The target was an outer membrane efflux protein from Hymenobacter, or possibly one domain of it. Its site was a mostly helical surface, and the binder was a 73-residue minibinder.

Target sequence: MKKIYVAALLLAGFMAPSAAQAGNGDESLKSRAAVLTRRMSETTKLDEGQYLKVKQLNLRMLGEVADIKARYNGTPALDEQLSQVQMRYEWDLAAILWPRQMAAYTQSKLNVTAFNGR

Starting binder: SLEELVKVIMKLLREAGFSPELIRYFERRLRELIPRIEESEDGDDDDDDAMEQLQAQLAILASFIAQKLAQQQ

This is the structural model for those sequences.
Amino acid sequence: MKKIYVAALLLAGFMAPSAAQAGNGDESLKSRAAVLTRRMSETTKLDEGQYLKVKQLNLRMLGEVADIKARYNGTPALDEQLSQVQMRYEWDLAAILWPRQMAAYTQSKLNVTAFNGR
Amino acid sequence: SLEELVKVIMKLLREAGFSPELIRYFERRLRELIPRIEESEDGDDDDDDAMEQLQAQLAILASFIAQKLAQQQ
Repeated sequence: MKKIYVAALLLAGFMAPSAAQAGNGDESLKSRAAVLTRRMSETTKLDEGQYLKVKQLNLRMLGEVADIKARYNGTPALDEQLSQVQMRYEWDLAAILWPRQMAAYTQSKLNVTAFNGR
Repeated sequence: SLEELVKVIMKLLREAGFSPELIRYFERRLRELIPRIEESEDGDDDDDDAMEQLQAQLAILASFIAQKLAQQQ
């Protein structure tokens, strides 16, 4: 469970280098959340209400990831803390998406992981 | 019963080795849904969404359990 989900979460966090571009922390998180939400909308076909809820959830998730990295970077607890963020995120996402959309999200996540692994 | 189903799922999460903090997060949110569903017997439209939300979120927890157990093999 942990390596695949941690790798996917870390790949999403690799967009963090663009966040260092002027010390615009809050604006960088909002911009990254908007980009992520747009990509998810293309994959899962979000309606306007879902889009806003998913965008808010993505902003929370990215903020939690940044916080966890700041607190636990270089420690053995980092991977477990990121895994918990990912599980809470996916579980909350299931409350917003219809089952077919959630399945599309899950398939898209596996395709990204499989692509990176081979 | 919904309360029994939630209790079974939380027991399975604990047996699979999920952290107590994560289990409390799931349990708290699910316990917030049960009263909304029980109040829906009065015919409120929002209550159909609460049952569907519960079912979807329980299905995800079952998936988390299955994945964790498979990785322990």

All structures and binding effects here came from prediction, not from experiments.

The site centred on target Trp91, flanked by Met87, Arg88, Asp92, Ala94 and Ala95. The binder met it mainly with its second and third helices, and every substitution below was made in the binder.

## Variant 1

Glu21Trp in helix 2 and Gln71His in helix 3 together underperformed the starting design in silico. Both positions were peripheral. Glu21 had grazed target Gln84, and the much larger tryptophan only grazed target Arg88, apparently finding nowhere to bury its ring. His71 lost a faint contact with target Met1 and Lys2.

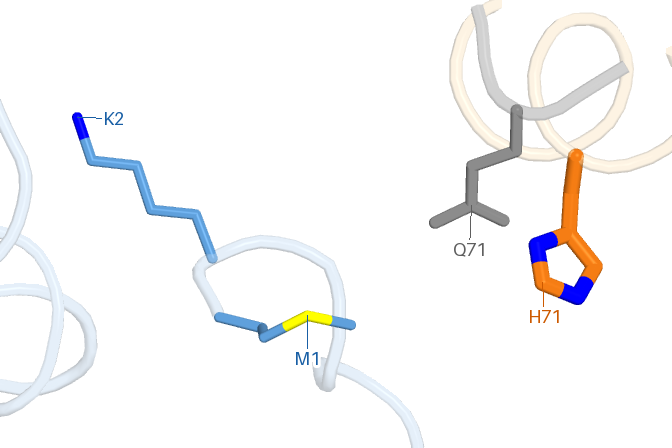
Gln71His near target Met1 and Lys2, with the old side chain gray, the new one orange and target residues blue. The close-ups each come from a single predicted structure, whose polar contacts are dashed; the description keeps to bonds found in a majority of the models.

## Variant 2

Combining Leu61Lys, Phe64Pro and Lys68Gln in helix 3 underperformed the start badly in silico. Leu61 had rested against target Trp91 and Phe64 against target Met87, while Lys68 had no stable partner. The variant could not be placed reliably. A charge in a hydrophobic contact and a helix-breaking proline were both plausible causes.

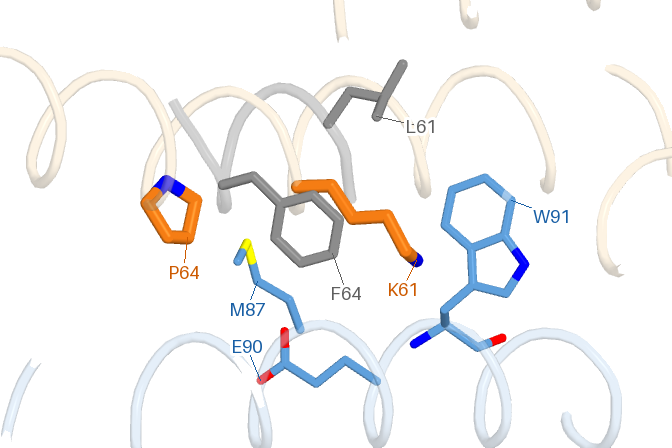
Leu61Lys and Phe64Pro with target Met87, Glu90 and Trp91.

## Variant 3

With Tyr25Ala and Leu30Ala in helix 2, the binder underperformed the start by a wide margin in silico. Tyr25 had lain against target Arg88, Trp91 and Asp92, hydrogen bonding to the last, and Leu30 had also touched Trp91. No dependable binding mode remained, probably because alanine offered neither the bulk nor the hydroxyl.

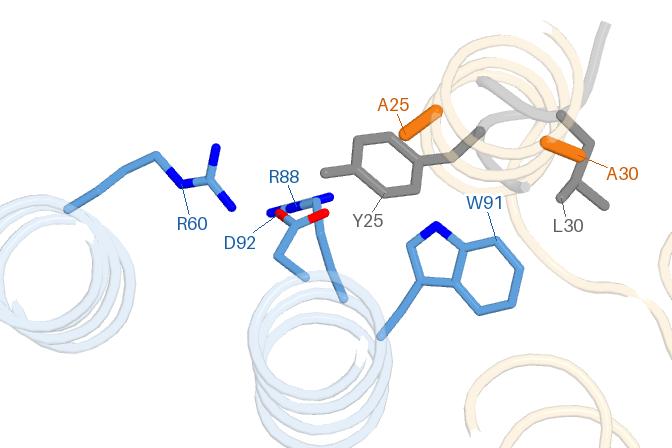
Tyr25Ala and Leu30Ala with target Arg60, Arg88, Trp91 and Asp92.

## Variant 4

Phe18Leu in the loop before helix 2, plus Gln57Tyr and Leu61Phe in helix 3, greatly underperformed the start in silico. Phe18 had contacted target Met87, and Leu61 target Trp91. Gln57 had made backbone-involving hydrogen bonds with Trp91 and touched target Ala94 and Ala95. The variant's placement was uncertain, though the new rings may have crowded Trp91 while removing a useful amide.

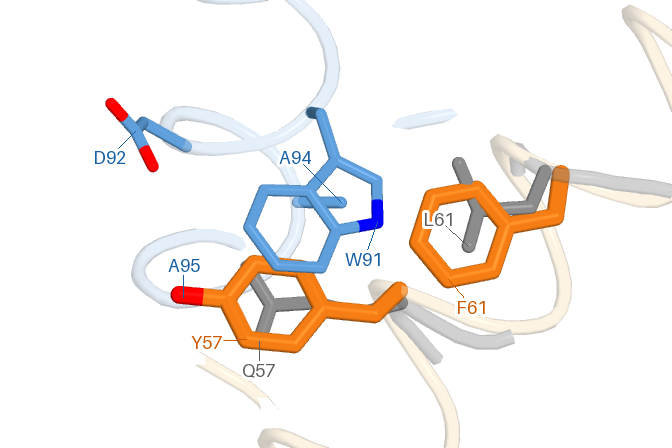
Gln57Tyr and Leu61Phe, laid onto the earlier design's pose, with target Trp91, Asp92, Ala94 and Ala95.

## Variant 5

In silico, Phe26Leu with Phe64Arg also underperformed the start severely. Phe26 in helix 2 had met target Trp91, and Phe64 had covered target Met87. Without these rings, no convincing complex emerged. Aromatic faces suit both tryptophan and methionine, so either loss could have mattered.

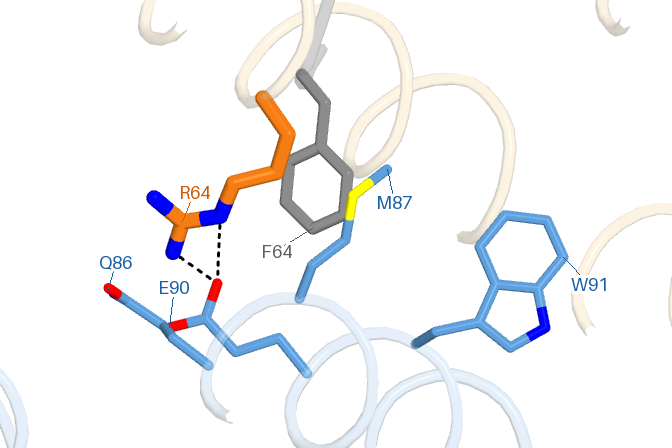
Phe64Arg with target Gln86, Met87, Glu90 and Trp91.

## Variant 6

The pair Leu30Arg and Phe64Val heavily underperformed the start in silico. Again, the binder had no trustworthy position. Arginine introduced a charge where leucine had touched target Trp91, and valine was probably too short to replace phenylalanine against target Met87.

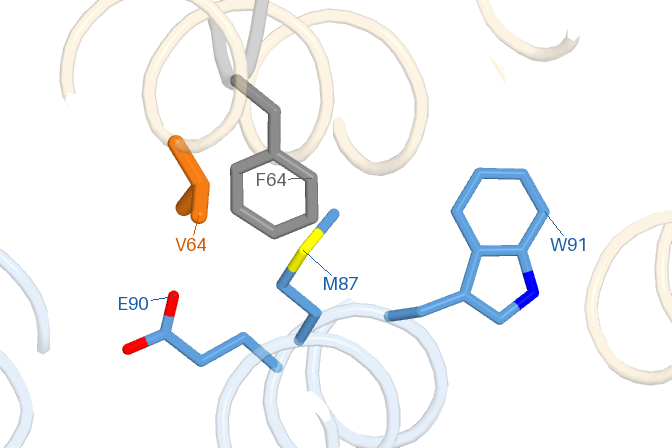
Phe64Val with target Met87, Glu90 and Trp91.

## Variant 7

Pro35Ala in helix 2 and Ile60Val in helix 3 outperformed the start in silico, and both were carried forward in the running best. Position 35 had no lasting target contact before or after, while Val60 kept isoleucine's contact with target Trp91. Removing proline may have steadied the helix, or the smaller valine may have fitted better; their effects were not separated.

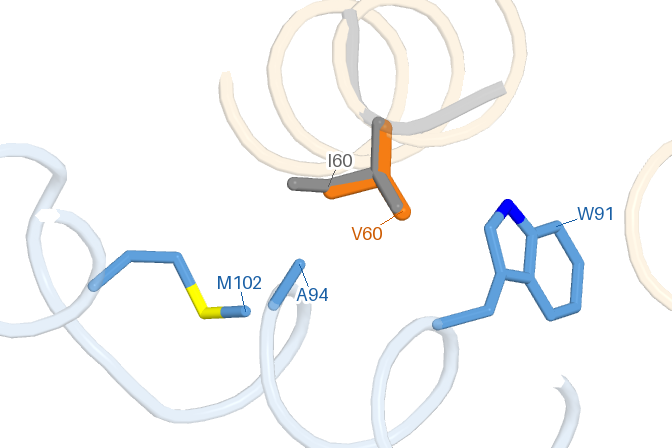
Ile60Val with target Trp91, Ala94 and Met102.

## Variant 8

Asp49Glu, Gln53Lys and Ala56Ser, all in helix 3, underperformed the running best in silico. Glu49 and Lys53 newly reached target Trp98, position 53 stayed against target Ala95, and position 56 still only brushed target Ala94. Binder Lys68 gained a salt bridge to target Glu80, but binder Ser19 lost its hydrogen bond to target Gln84. The added peripheral contacts apparently did not compensate.

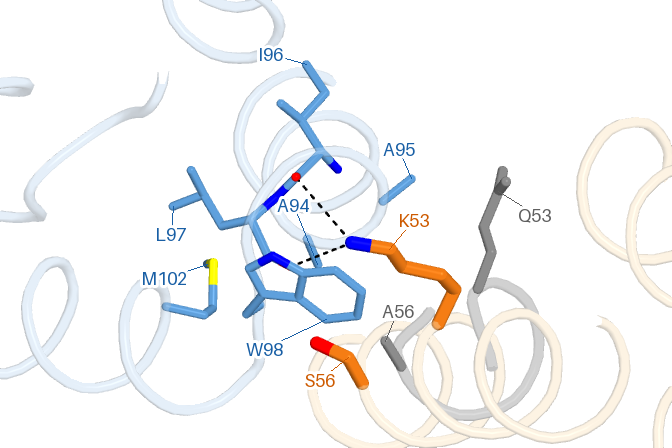
Gln53Lys and Ala56Ser with target Ala94, Ala95 and Trp98.

## Variant 9

Ile34Val in helix 2, with Asp49Glu and Gln71Ala in helix 3, outperformed the running best in silico, and all three were kept. None of the new side chains held a steady target contact, and Ala71 gave up glutamine's contact with target Lys2. The contacts did not explain the gain.

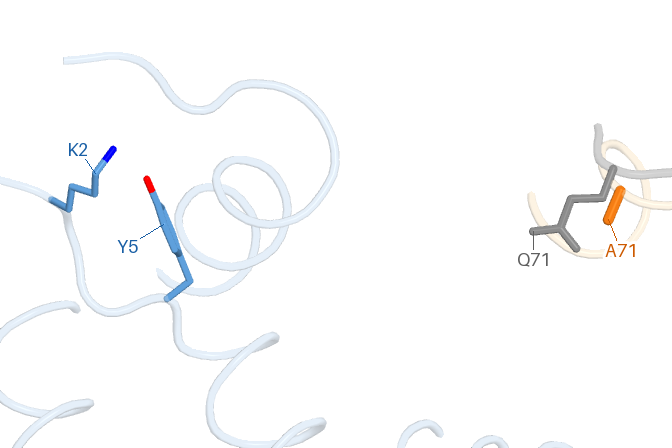
Gln71Ala with target Lys2 and Tyr5.

## Variant 10

Adding Tyr25Met and Lys68Arg gave a variant that far underperformed the new running best in silico. Tyr25 had hydrogen bonded to target Arg60 and Asp92. Methionine still lay against target Arg88 and Trp91 but lost those bonds, and the binder shifted. Arg68 paired with target Glu80, and binder Arg29 with target Asp92, yet these salt bridges seemed a poor exchange for the tyrosine.

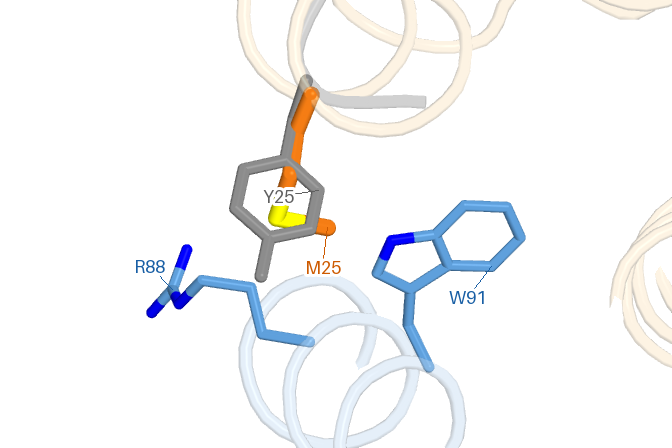
Tyr25Met, with the old binder laid onto the new pose, beside target Arg88 and Trp91.

## Variant 11

Leu33Ala in helix 2, with Gln55Glu and Leu58Phe in helix 3, sharply underperformed the running best in silico. None of these positions steadily touched the target before or after, and binder Gln53 even gained a hydrogen bond to the backbone of target Ala95. The interface offered no explanation, although replacing the leucines might have disturbed the binder's own packing.

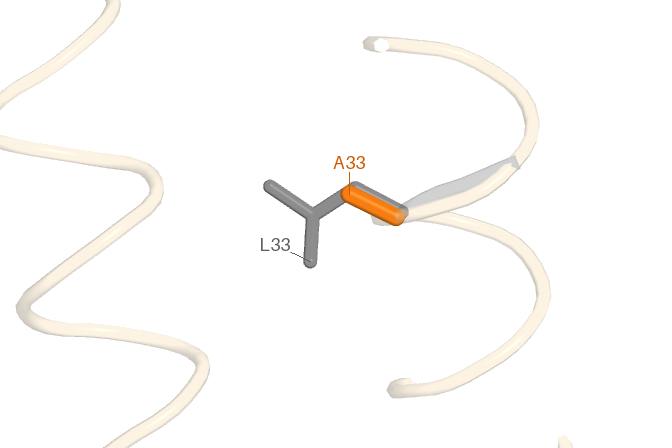
Leu33Ala, with no target residue close enough to be drawn.

## Variant 12

Leu22Val in helix 2, joined by Glu52Ala and Gln53Lys in helix 3, underperformed the running best in silico. Leu22 had spanned target Met87 and Arg88, whereas the shorter valine met target Gln84. Position 52 skimmed target Pro99 instead of Trp98, and Lys53 stayed on target Ala95. The binder moved, and its Tyr25 stopped packing against target Trp91 and Asp92, a plausible source of the decline.

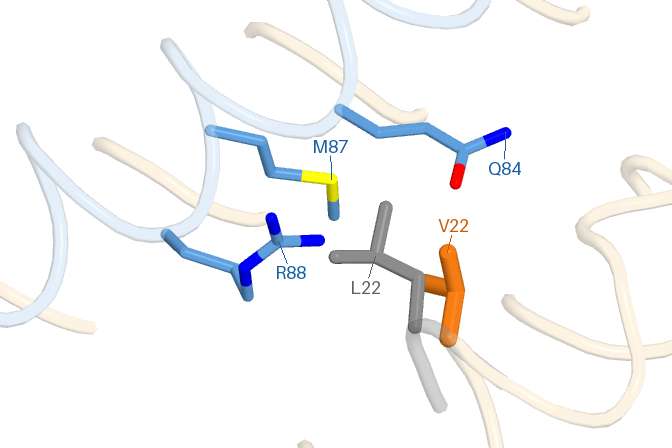
Leu22Val with target Gln84, Met87 and Arg88.

## Variant 13

The running best far outperformed the variant carrying Arg29Lys, Gln53Lys and Lys68Arg in silico. Lys29 in helix 2 still touched target Trp91 and avoided arginine's close approach to the like-charged target Arg60. Lys53 hydrogen bonded to the backbone of target Ala95, and Arg68 paired with target Glu80. Losses elsewhere perhaps mattered more: binder Tyr25 lost its bond to Arg60, and binder Gln57 a backbone hydrogen bond with Trp91.

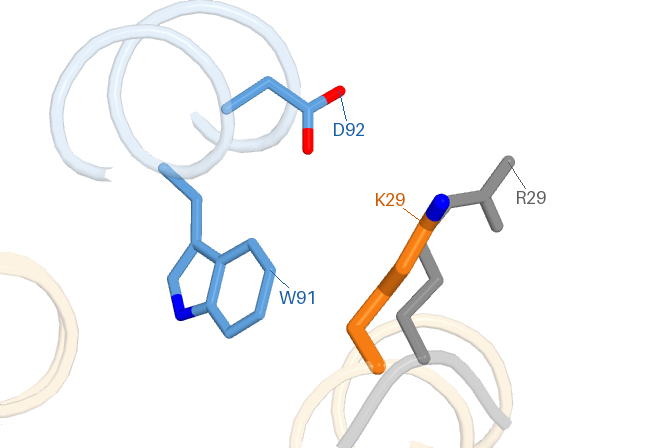
Arg29Lys with target Trp91 and Asp92.

## Variant 14

Phe26Val with Leu61Ile underperformed the running best by a large margin in silico. Both positions still touched target Trp91, while binder Val60 and Phe64 picked up target Glu90. Keeping contact was evidently insufficient. These beta-branched side chains may have enclosed the tryptophan less well, and they also tend to suit helices less.

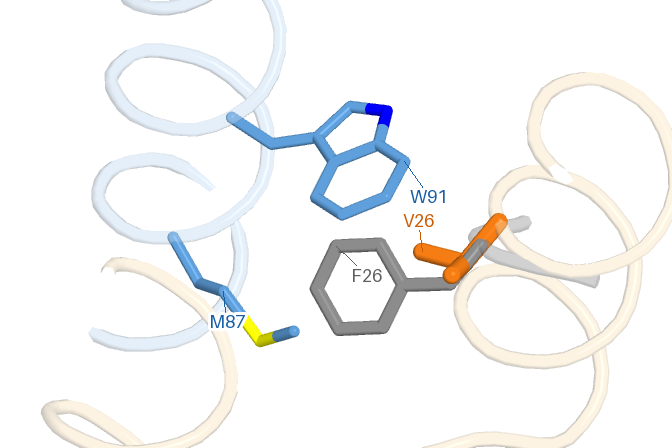
Phe26Val with target Met87 and Trp91.

## Variant 15

In silico, the loop substitution Ser19Pro, together with Leu22Tyr and Arg29Lys, greatly underperformed the running best. Pro19 touched target Gln84 but could not supply serine's hydrogen bond. Tyr22 kept target Met87 while trading Arg88 for Gln84, and Lys29 remained on target Trp91. As in the earlier Lys29 variant, binder Tyr25 lost its bond to target Arg60, so lost polar contacts may have contributed.

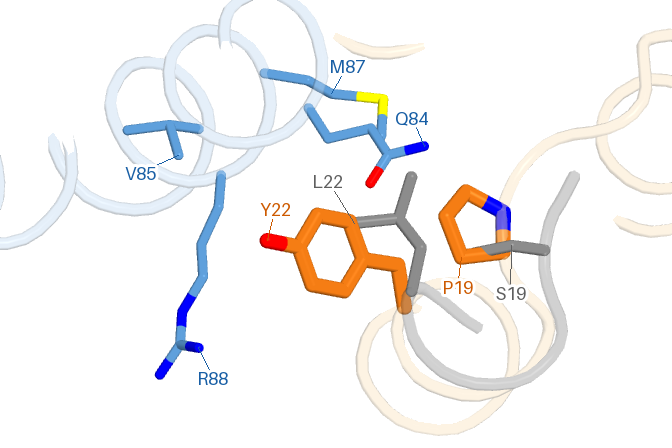
Leu22Tyr and Ser19Pro with target Gln84, Val85, Met87 and Arg88.

## Variant 16

Phe18Met and Phe26Trp together underperformed the running best badly in silico. Met18 stayed on target Met87, while Trp26 extended beyond target Trp91 to Met87 and Arg88. The binder shifted, its Leu22 left Met87 and Arg88, and its Ser19 lost the bond to target Gln84. The larger ring may have gained contacts by displacing its neighbours.

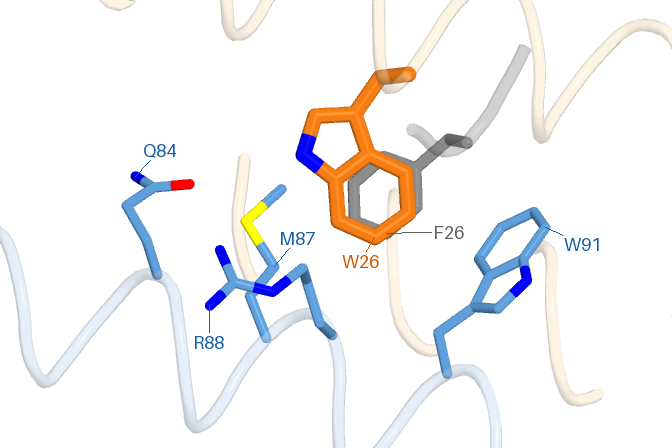
Phe26Trp with target Gln84, Met87, Arg88 and Trp91.

## The overall best design

Variant 9 was the overall best and far outperformed the start in silico. It carried Ile34Val, Pro35Ala, Asp49Glu, Ile60Val and Gln71Ala.

Final binder: SLEELVKVIMKLLREAGFSPELIRYFERRLRELVARIEESEDGDDDDDEAMEQLQAQLAVLASFIAQKLAAQQ

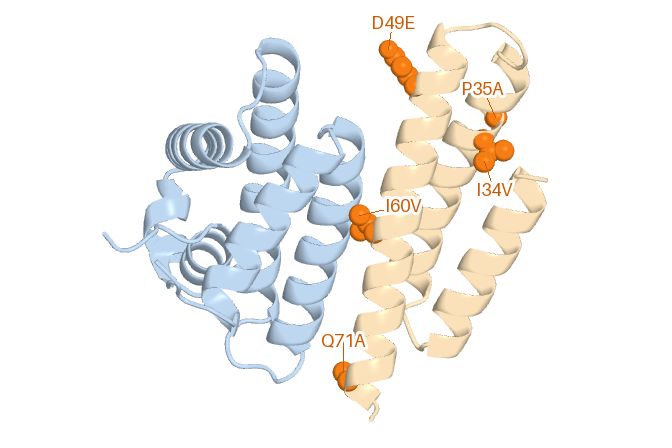
The final complex, with the target pale blue, the binder pale orange and side chains that differ from the start as orange spheres.

The predictions favored a hydrophobic cradle for target Trp91, built from binder Phe26, Leu30, Val60 and Leu61, with Arg29 alongside. Target Met87 was covered by aromatic rings at binder positions 18 and 64 and by leucine at 22. The favored polar groups were binder Tyr25 bonding to target Arg60 and Asp92, Gln57 to target Trp91, and Ser19 to target Gln84, with binder Gln53 resting on target Ala95.

Substitutions always came in groups, so individual preferences remained inferences. The predictions disfavored variants that put charge or proline into the hydrophobic patch, resized its aromatic residues, or gained peripheral salt bridges while losing those hydrogen bonds. They favored preserving the central side chains, apart from a small trim at position 60, and making modest changes outside the patch that left the binder's leucines intact.